The target was a DUF4440 domain-containing protein from Hymenobacter.

Target sequence: MKSVASSPTPSAPAAAVLASIEQLETRLRLAQLAADVPALAELLADDLLFADMQGRLVGKAEDLEAHRSGLLRITAARPLQQLVRVLNETTAVASVLADMEGTAAGQPFHQQVRYLRVWARQAGHWRMVAGHVTTVVVPEG

Starting minibinder sequence: MIFIPKVKNEEELESVVKYLFKAYRKFKKEMIKENGNSKYTQAPINQAIFYIAYVILKLKKQLKKKKQ

Backbone model:
Amino acid sequence: MKSVASSPTPSAPAAAVLASIEQLETRLRLAQLAADVPALAELLADDLLFADMQGRLVGKAEDLEAHRSGLLRITAARPLQQLVRVLNETTAVASVLADMEGTAAGQPFHQQVRYLRVWARQAGHWRMVAGHVTTVVVPEG
Amino acid sequence: MIFIPKVKNEEELESVVKYLFKAYRKFKKEMIKENGNSKYTQAPINQAIFYIAYVILKLKKQLKKKKQ
């Protein structure tokens, strides 16, 4: 029997959490693109702490209403970088640099942003419990 | 602290929104005229429209409470 000696390998629990978070980030992105309010409601914690680009707290109900009403419509969401740090079997942090397009209040936008999201598993269900989004402007050249 | 004006009815909400979009269009035009149309110019323009969307969401919530 051969062994893979001296190669660092993440623990099996950490690898499983990492895979789960990667799936959750994909599910969240797809739900945003589809304005899928039921899916978003399953992914967001009821007591979500989300800070927008101006530092204002936006709760779950307000986020869902923005999608449901069409006040925010995301038409493209292209992840450019995704980093996941597994803290334990029930908690992870994701940093996602994304190129976003859509409309807000009927006006088109195209903006790079960075999300920082905290995912926690509570009673067997992973939910986003906290997050922040900020504008990213990369110097040209 | 974010200041959201109080509105008594849909007519007042529409008036506030109309004012905000008028200011937004002027701001966008001046930003592009002064700085060109690049991602550095687009970022503050996008921030302005996201703020307007946020205000609309809050104002509609005010009117929902009054109907209950």

None of these binders was made or tested, so every structure and outcome is a prediction.

## Trial 1: F3D+A43S

Predicted affinity after F3D+A43S stood above that of the starting design. On binder helix 2, A43 had only grazed target Q111, T135 and V137, whereas serine added a hydroxyl and hydrogen-bonded to Q111. Binder loop position 3 had no lasting contact either way, so serine was the likelier contributor, though it wasn't isolated. This variant became the baseline.

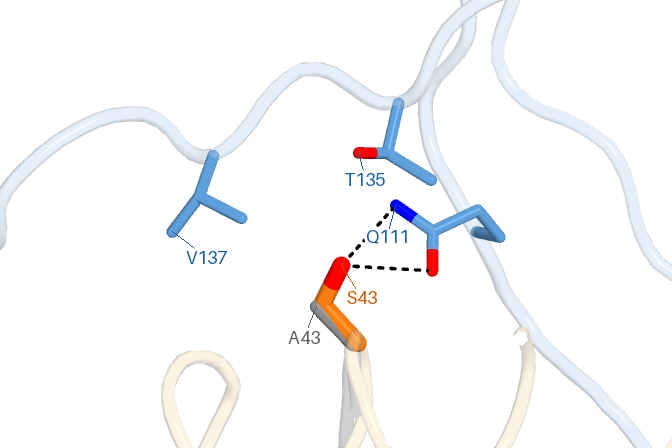
A43S beside target Q111, T135 and V137, with the old side chain gray, the new one orange and target residues blue. Each close-up shows one of several predicted models, with close polar atoms joined by dashes; the text counts only contacts that most of the models share.

## Trial 2: R25K+N37D+Q47E+K60R

R25K+N37D+Q47E+K60R made the design a better predicted binder. E47 kept glutamine's hydrogen bond to target T135, gave up the one to Q54 and settled against M53. Binder R60 brushed target S69 and L71, while positions 25 and 37 made no stable contact. Glutamate may have fitted this spot better, but the credit belonged to the set, and all four swaps were kept.

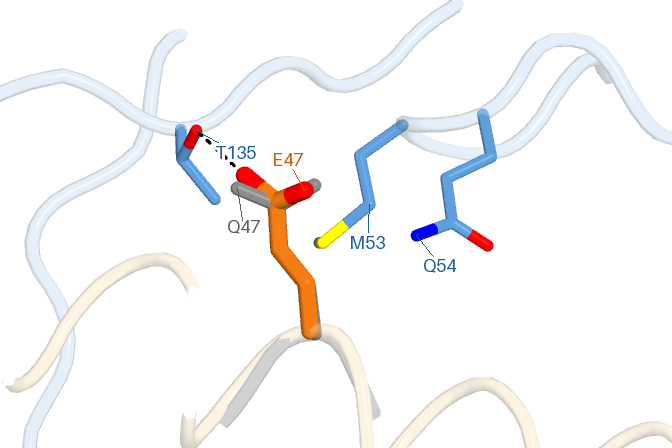
Q47E with target M53, Q54 and T135.

## Trial 3: E47N+Y54F

E47N+Y54F made modelled binding weaker. Asparagine, one carbon shorter and uncharged, lost the hydrogen bond to target T135 and only skimmed M53. Binder F54 still lay against target R56 and V58, as tyrosine had, which pointed to position 47 as the likelier cost. The baseline stayed.

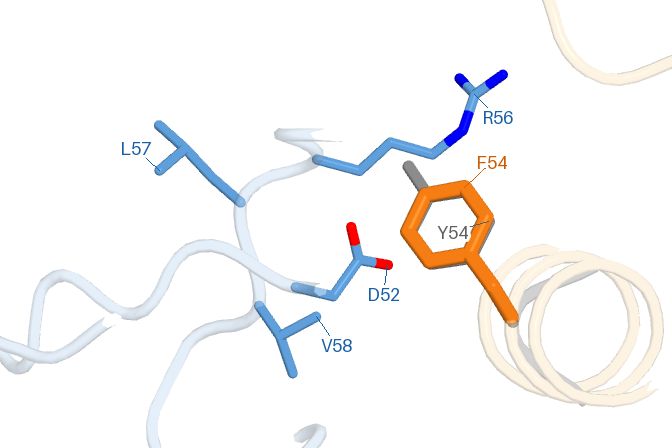
Y54F with target D52, R56, L57 and V58.

## Trial 4: F21L+I49L

After F21L+I49L, computed affinity rose above the baseline's. On binder helix 1, the smaller L21 drew back from target A105 and Q107, while L49 covered target A104 and Q107 as isoleucine had. Nearby, binder S43 gained a hydrogen bond to target T135, and binder N46 nestled against target Q111. The leucines may have let helix 2 seat more comfortably, and both were carried forward.

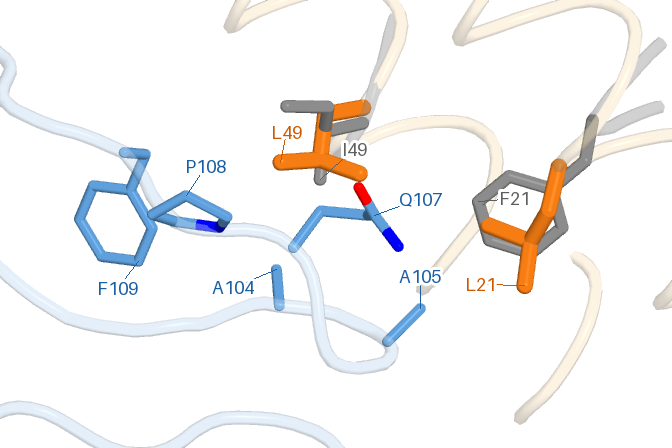
I49L and F21L with target A104, A105, Q107, P108 and F109.

## Trial 5: E12D+V17I

With E12D+V17I, the design was predicted to bind far worse, and it could not be reliably placed on the target. Neither helix 1 position had held a target contact, so the contacts didn't explain this. Aspartate favors helices less than glutamate and isoleucine is bulkier than valine, so the binder's own fold may have suffered. Both swaps were dropped.

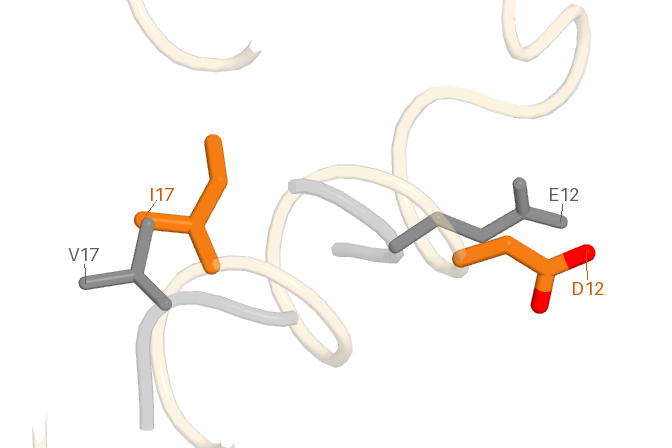
E12D and V17I laid onto the baseline's pose, with no target residue near enough to draw.

## Trial 6: I2Y+Y24Q+E47Y+R60V

I2Y+Y24Q+E47Y+R60V made expected binding far weaker, leaving no trustworthy complex. In the baseline, binder Y24 had rested on target Q107 and E47 on target M53 and T135, while I2 and R60 made only glancing contacts. A bulky ring at 47 or the lost ring at 24 could have been responsible. Nothing was kept.

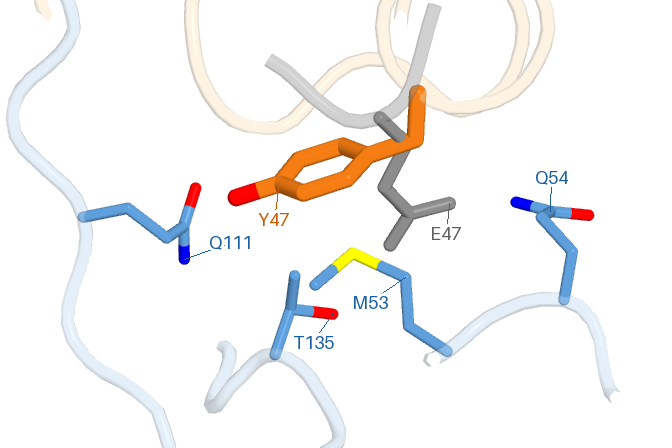
E47Y laid onto the baseline's pose, with target M53, Q54, Q111 and T135.

## Trial 7: S38T+E47N+Y54F+K58L

Predicted affinity after S38T+E47N+Y54F+K58L fell below the baseline's. N47 again lost the hydrogen bond to target T135, as did binder S43, and F54 held target R56 but not V58. Uncharged L58 gave up lysine's salt bridge to target E62, while loop position 38 stayed off the interface. The lost polar contacts probably added up, and the baseline stood.

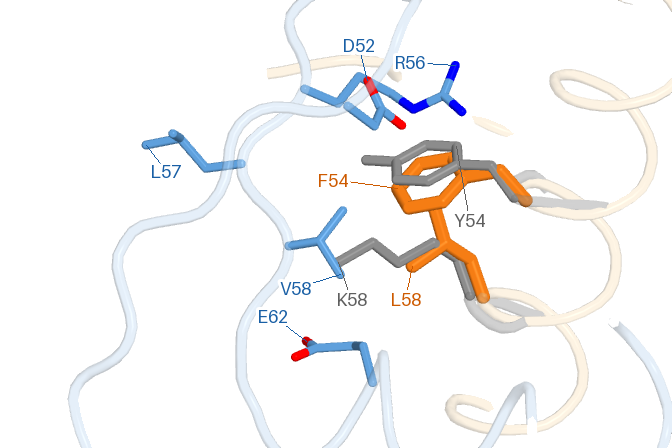
Y54F and K58L with target D52, R56, L57, V58 and E62.

## Trial 8: N46L+K58M

N46L+K58M left the design a worse binder in the prediction. N46 had hydrogen-bonded to target Q111 and the backbone of H110, whereas leucine could only lean on M53, F109 and Q111. Binder M58 still touched target E62, but without a salt bridge. Nonpolar contact apparently did not repay the lost polar bonds, and neither swap was kept.

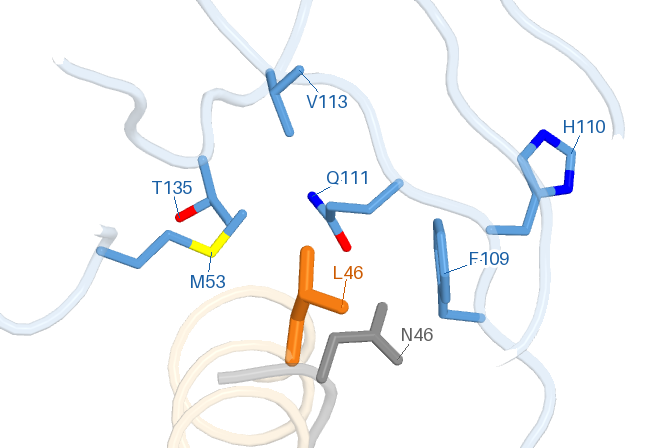
N46L with target M53, F109, H110, Q111, V113 and T135.

## Trial 9: I52V+K61R

I52V+K61R made little difference to computed binding. Arginine preserved the positive charge and the salt bridge to target E62, and also reached target A61. Binder position 52 had no lasting contact before or after. The hydrogen bond from binder S43 to target T135 disappeared, suggesting it was dispensable. The baseline was retained.

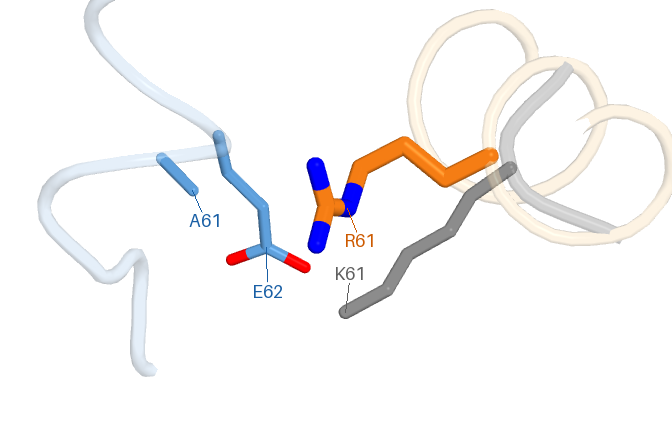
K61R with target A61 and E62.

## Trial 10: E47N+F50V+I56F+R60M

After E47N+F50V+I56F+R60M, modelled affinity stood far below the baseline's, with no dependable binding mode. Binder F50 had spanned a hydrophobic patch of target M53, A104 and F109, which valine was probably too small to cover. The swaps also replaced E47, and I56 and R60 near target L71, so the blame couldn't be assigned. All were discarded.

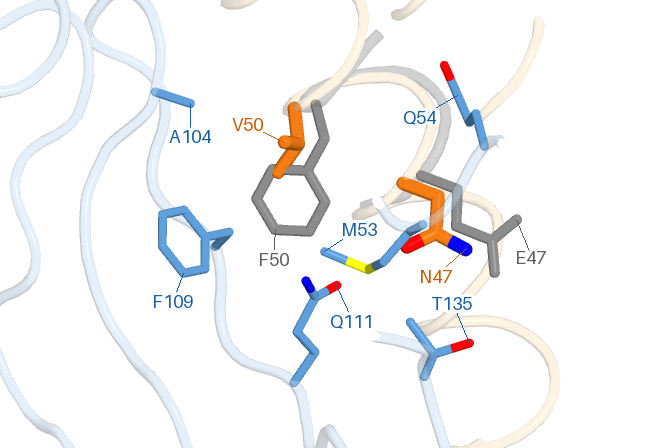
E47N and F50V with target M53, Q54, A104, F109, Q111 and T135.

## Trial 11: K25S+L49S

K25S+L49S was predicted to make the design bind worse. S49 still met target Q107 but no longer reached A104, and position 25 lost its faint contact with Q107. A small polar side chain likely left bare the surface that leucine had buried. The baseline was unchanged.

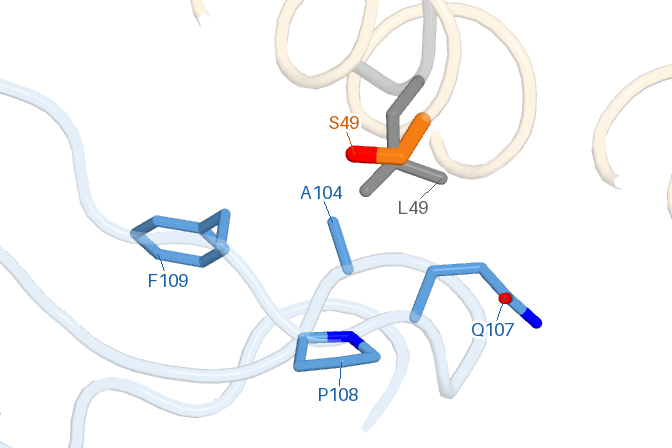
L49S with target A104, Q107, P108 and F109.

## Trial 12: L21E+E47R+F50Y+K64Q

L21E+E47R+F50Y+K64Q made predicted binding much weaker, and the binder's placement became uncertain. The swaps put a charge near target A105, reversed the one beside T135, added a hydroxyl at the hydrophobic patch and removed the lysine paired with target E65. Any of these could have hurt, and none was kept.

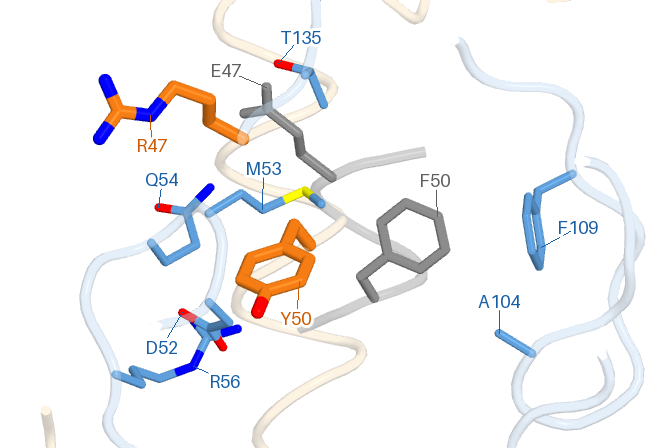
F50Y and E47R laid onto the baseline's pose, with target residues including M53, A104, F109 and T135.

## Trial 13: K39I+E47R+A53Q+I56V

Expected affinity after K39I+E47R+A53Q+I56V was far below the baseline's, although the contacts didn't show why. R47 hydrogen-bonded to target T135 and the M53 backbone, I39 shifted from target V138 to V137, and V56 stayed on target L71. Binder Q53 reached beyond L71 to target L72 and A104, possibly crowding a spot that suited alanine. The set was dropped despite its added contacts.

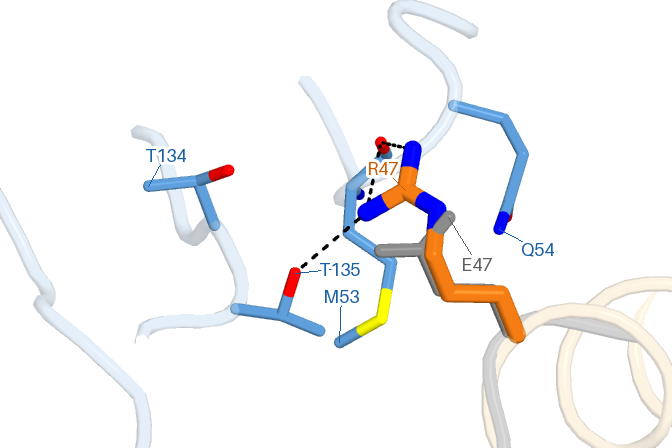
E47R with target M53, Q54, T134 and T135.

## Trial 14: I2R+Q42L+N46S+E47Y

I2R+Q42L+N46S+E47Y made the design a far worse binder by computation, with no convincing complex. Binder I2 and Q42 had been peripheral, but N46 and E47 had supplied hydrogen bonds to the target's strands at H110, Q111 and T135. Shortening one and enlarging the other plausibly broke that network. The baseline remained.

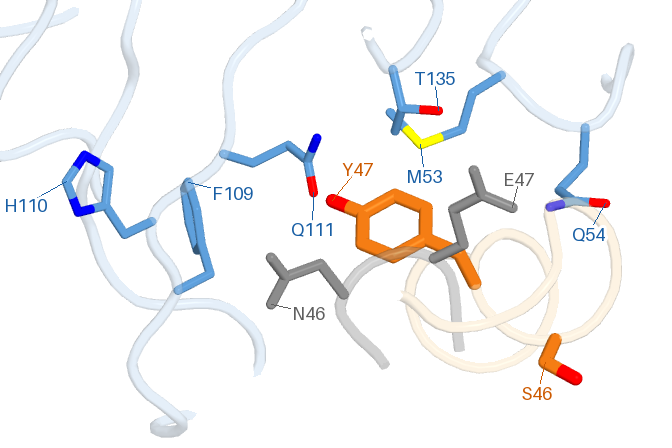
E47Y and N46S laid onto the baseline's pose, with target M53, Q54, F109, H110, Q111 and T135.

## Trial 15: E47D+F50M

E47D+F50M greatly weakened modelled binding. D47 kept a hydrogen bond to target T135 but lost its snug fit against M53 and T135. M50 touched the same target residues as phenylalanine, though a flexible chain may cover them less well than a flat ring. Keeping the charge and the hydrophobic character was apparently not enough, and the pair was rejected.

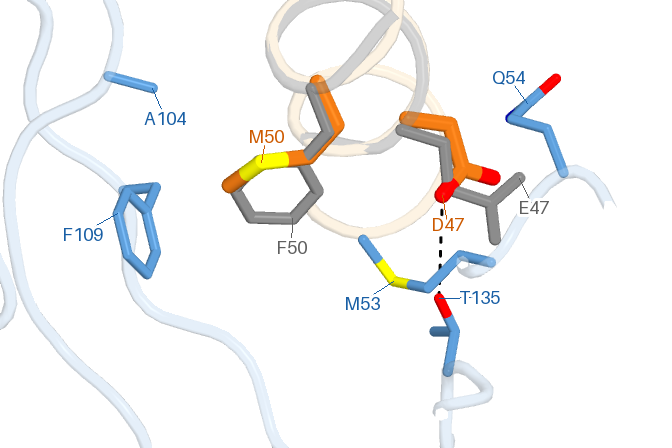
F50M and E47D with target M53, Q54, A104, F109 and T135.

## Trial 16: Y40K+Y54I

Predicted affinity after Y40K+Y54I stood about level with the baseline's. K40 only grazed target V137, and I54 only skimmed target D52, R56 and V58, where the tyrosines had made firmer contact. Neither ring therefore seemed essential, which strengthened the suspicion on E47N in trial 3. The baseline stayed in place.

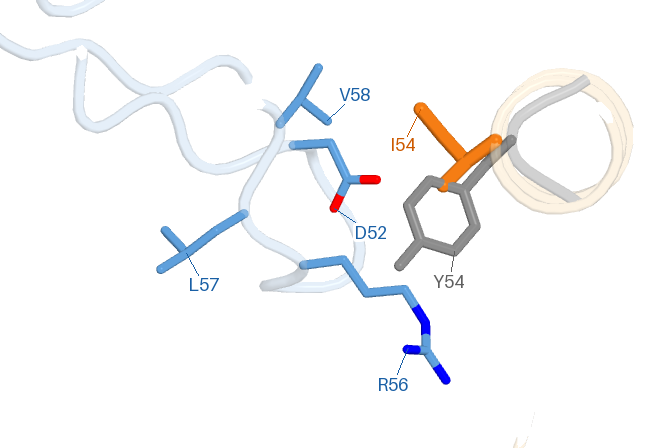
Y54I with target D52, R56, L57 and V58.

## Trial 17: E47D+L57I

With E47D+L57I, the design was expected to bind much worse. D47 lost target M53 and T135, leaving a backbone hydrogen bond with target Q54. Binder I57 kept target E62 and L71 but lost E65. Both variants carrying E47D fared badly, suggesting aspartate was too short, though the branching of isoleucine could also have mattered. Neither swap was kept.

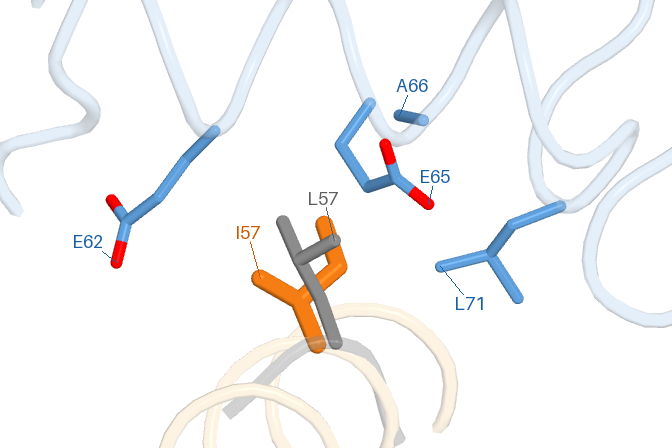
Binder L57I with target E62, E65, A66 and L71.

## The design and what the predictions favored

The overall best came from trial 4. It carried F3D+F21L+R25K+N37D+A43S+Q47E+I49L+K60R and was predicted to bind far better than the start, with a confidently modelled interface.

Final sequence: MIDIPKVKNEEELESVVKYLLKAYKKFKKEMIKENGDSKYTQSPINEALFYIAYVILKLRKQLKKKKQ

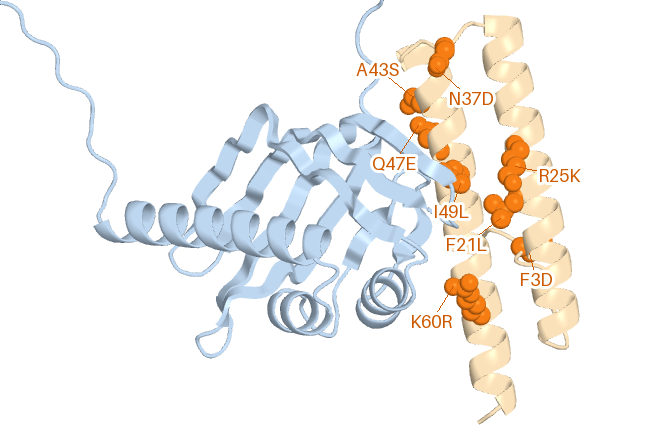
The final complex, with the target pale blue, the binder pale orange and side chains that differ from the start as orange spheres.

The predictions favored an interface carried by binder helix 2, although swaps always came in groups and each position's role was inferred. Its polar anchors were N46, bonding to target H110 and Q111, and E47, long enough to lie on target M53 while bonding to T135, with a small serine nearby at 43. Its hydrophobic center was leucine at 49 on target A104 and phenylalanine at 50 across target M53, A104 and F109, followed by binder A53, I56 and L57 around target L71. Positive side chains at 58, 61 and 64 matched target E62 and E65.

Binder positions 40, 52 and 54 tolerated the swaps in trials 9 and 16, as did 61 with its charge preserved. The predictions argued against replacing E47 or F50, trading the polar bonds at 46 and 58 for nonpolar contact, making 49 small and polar, and possibly enlarging 53. They also warned against assuming that conservative swaps away from the interface are harmless.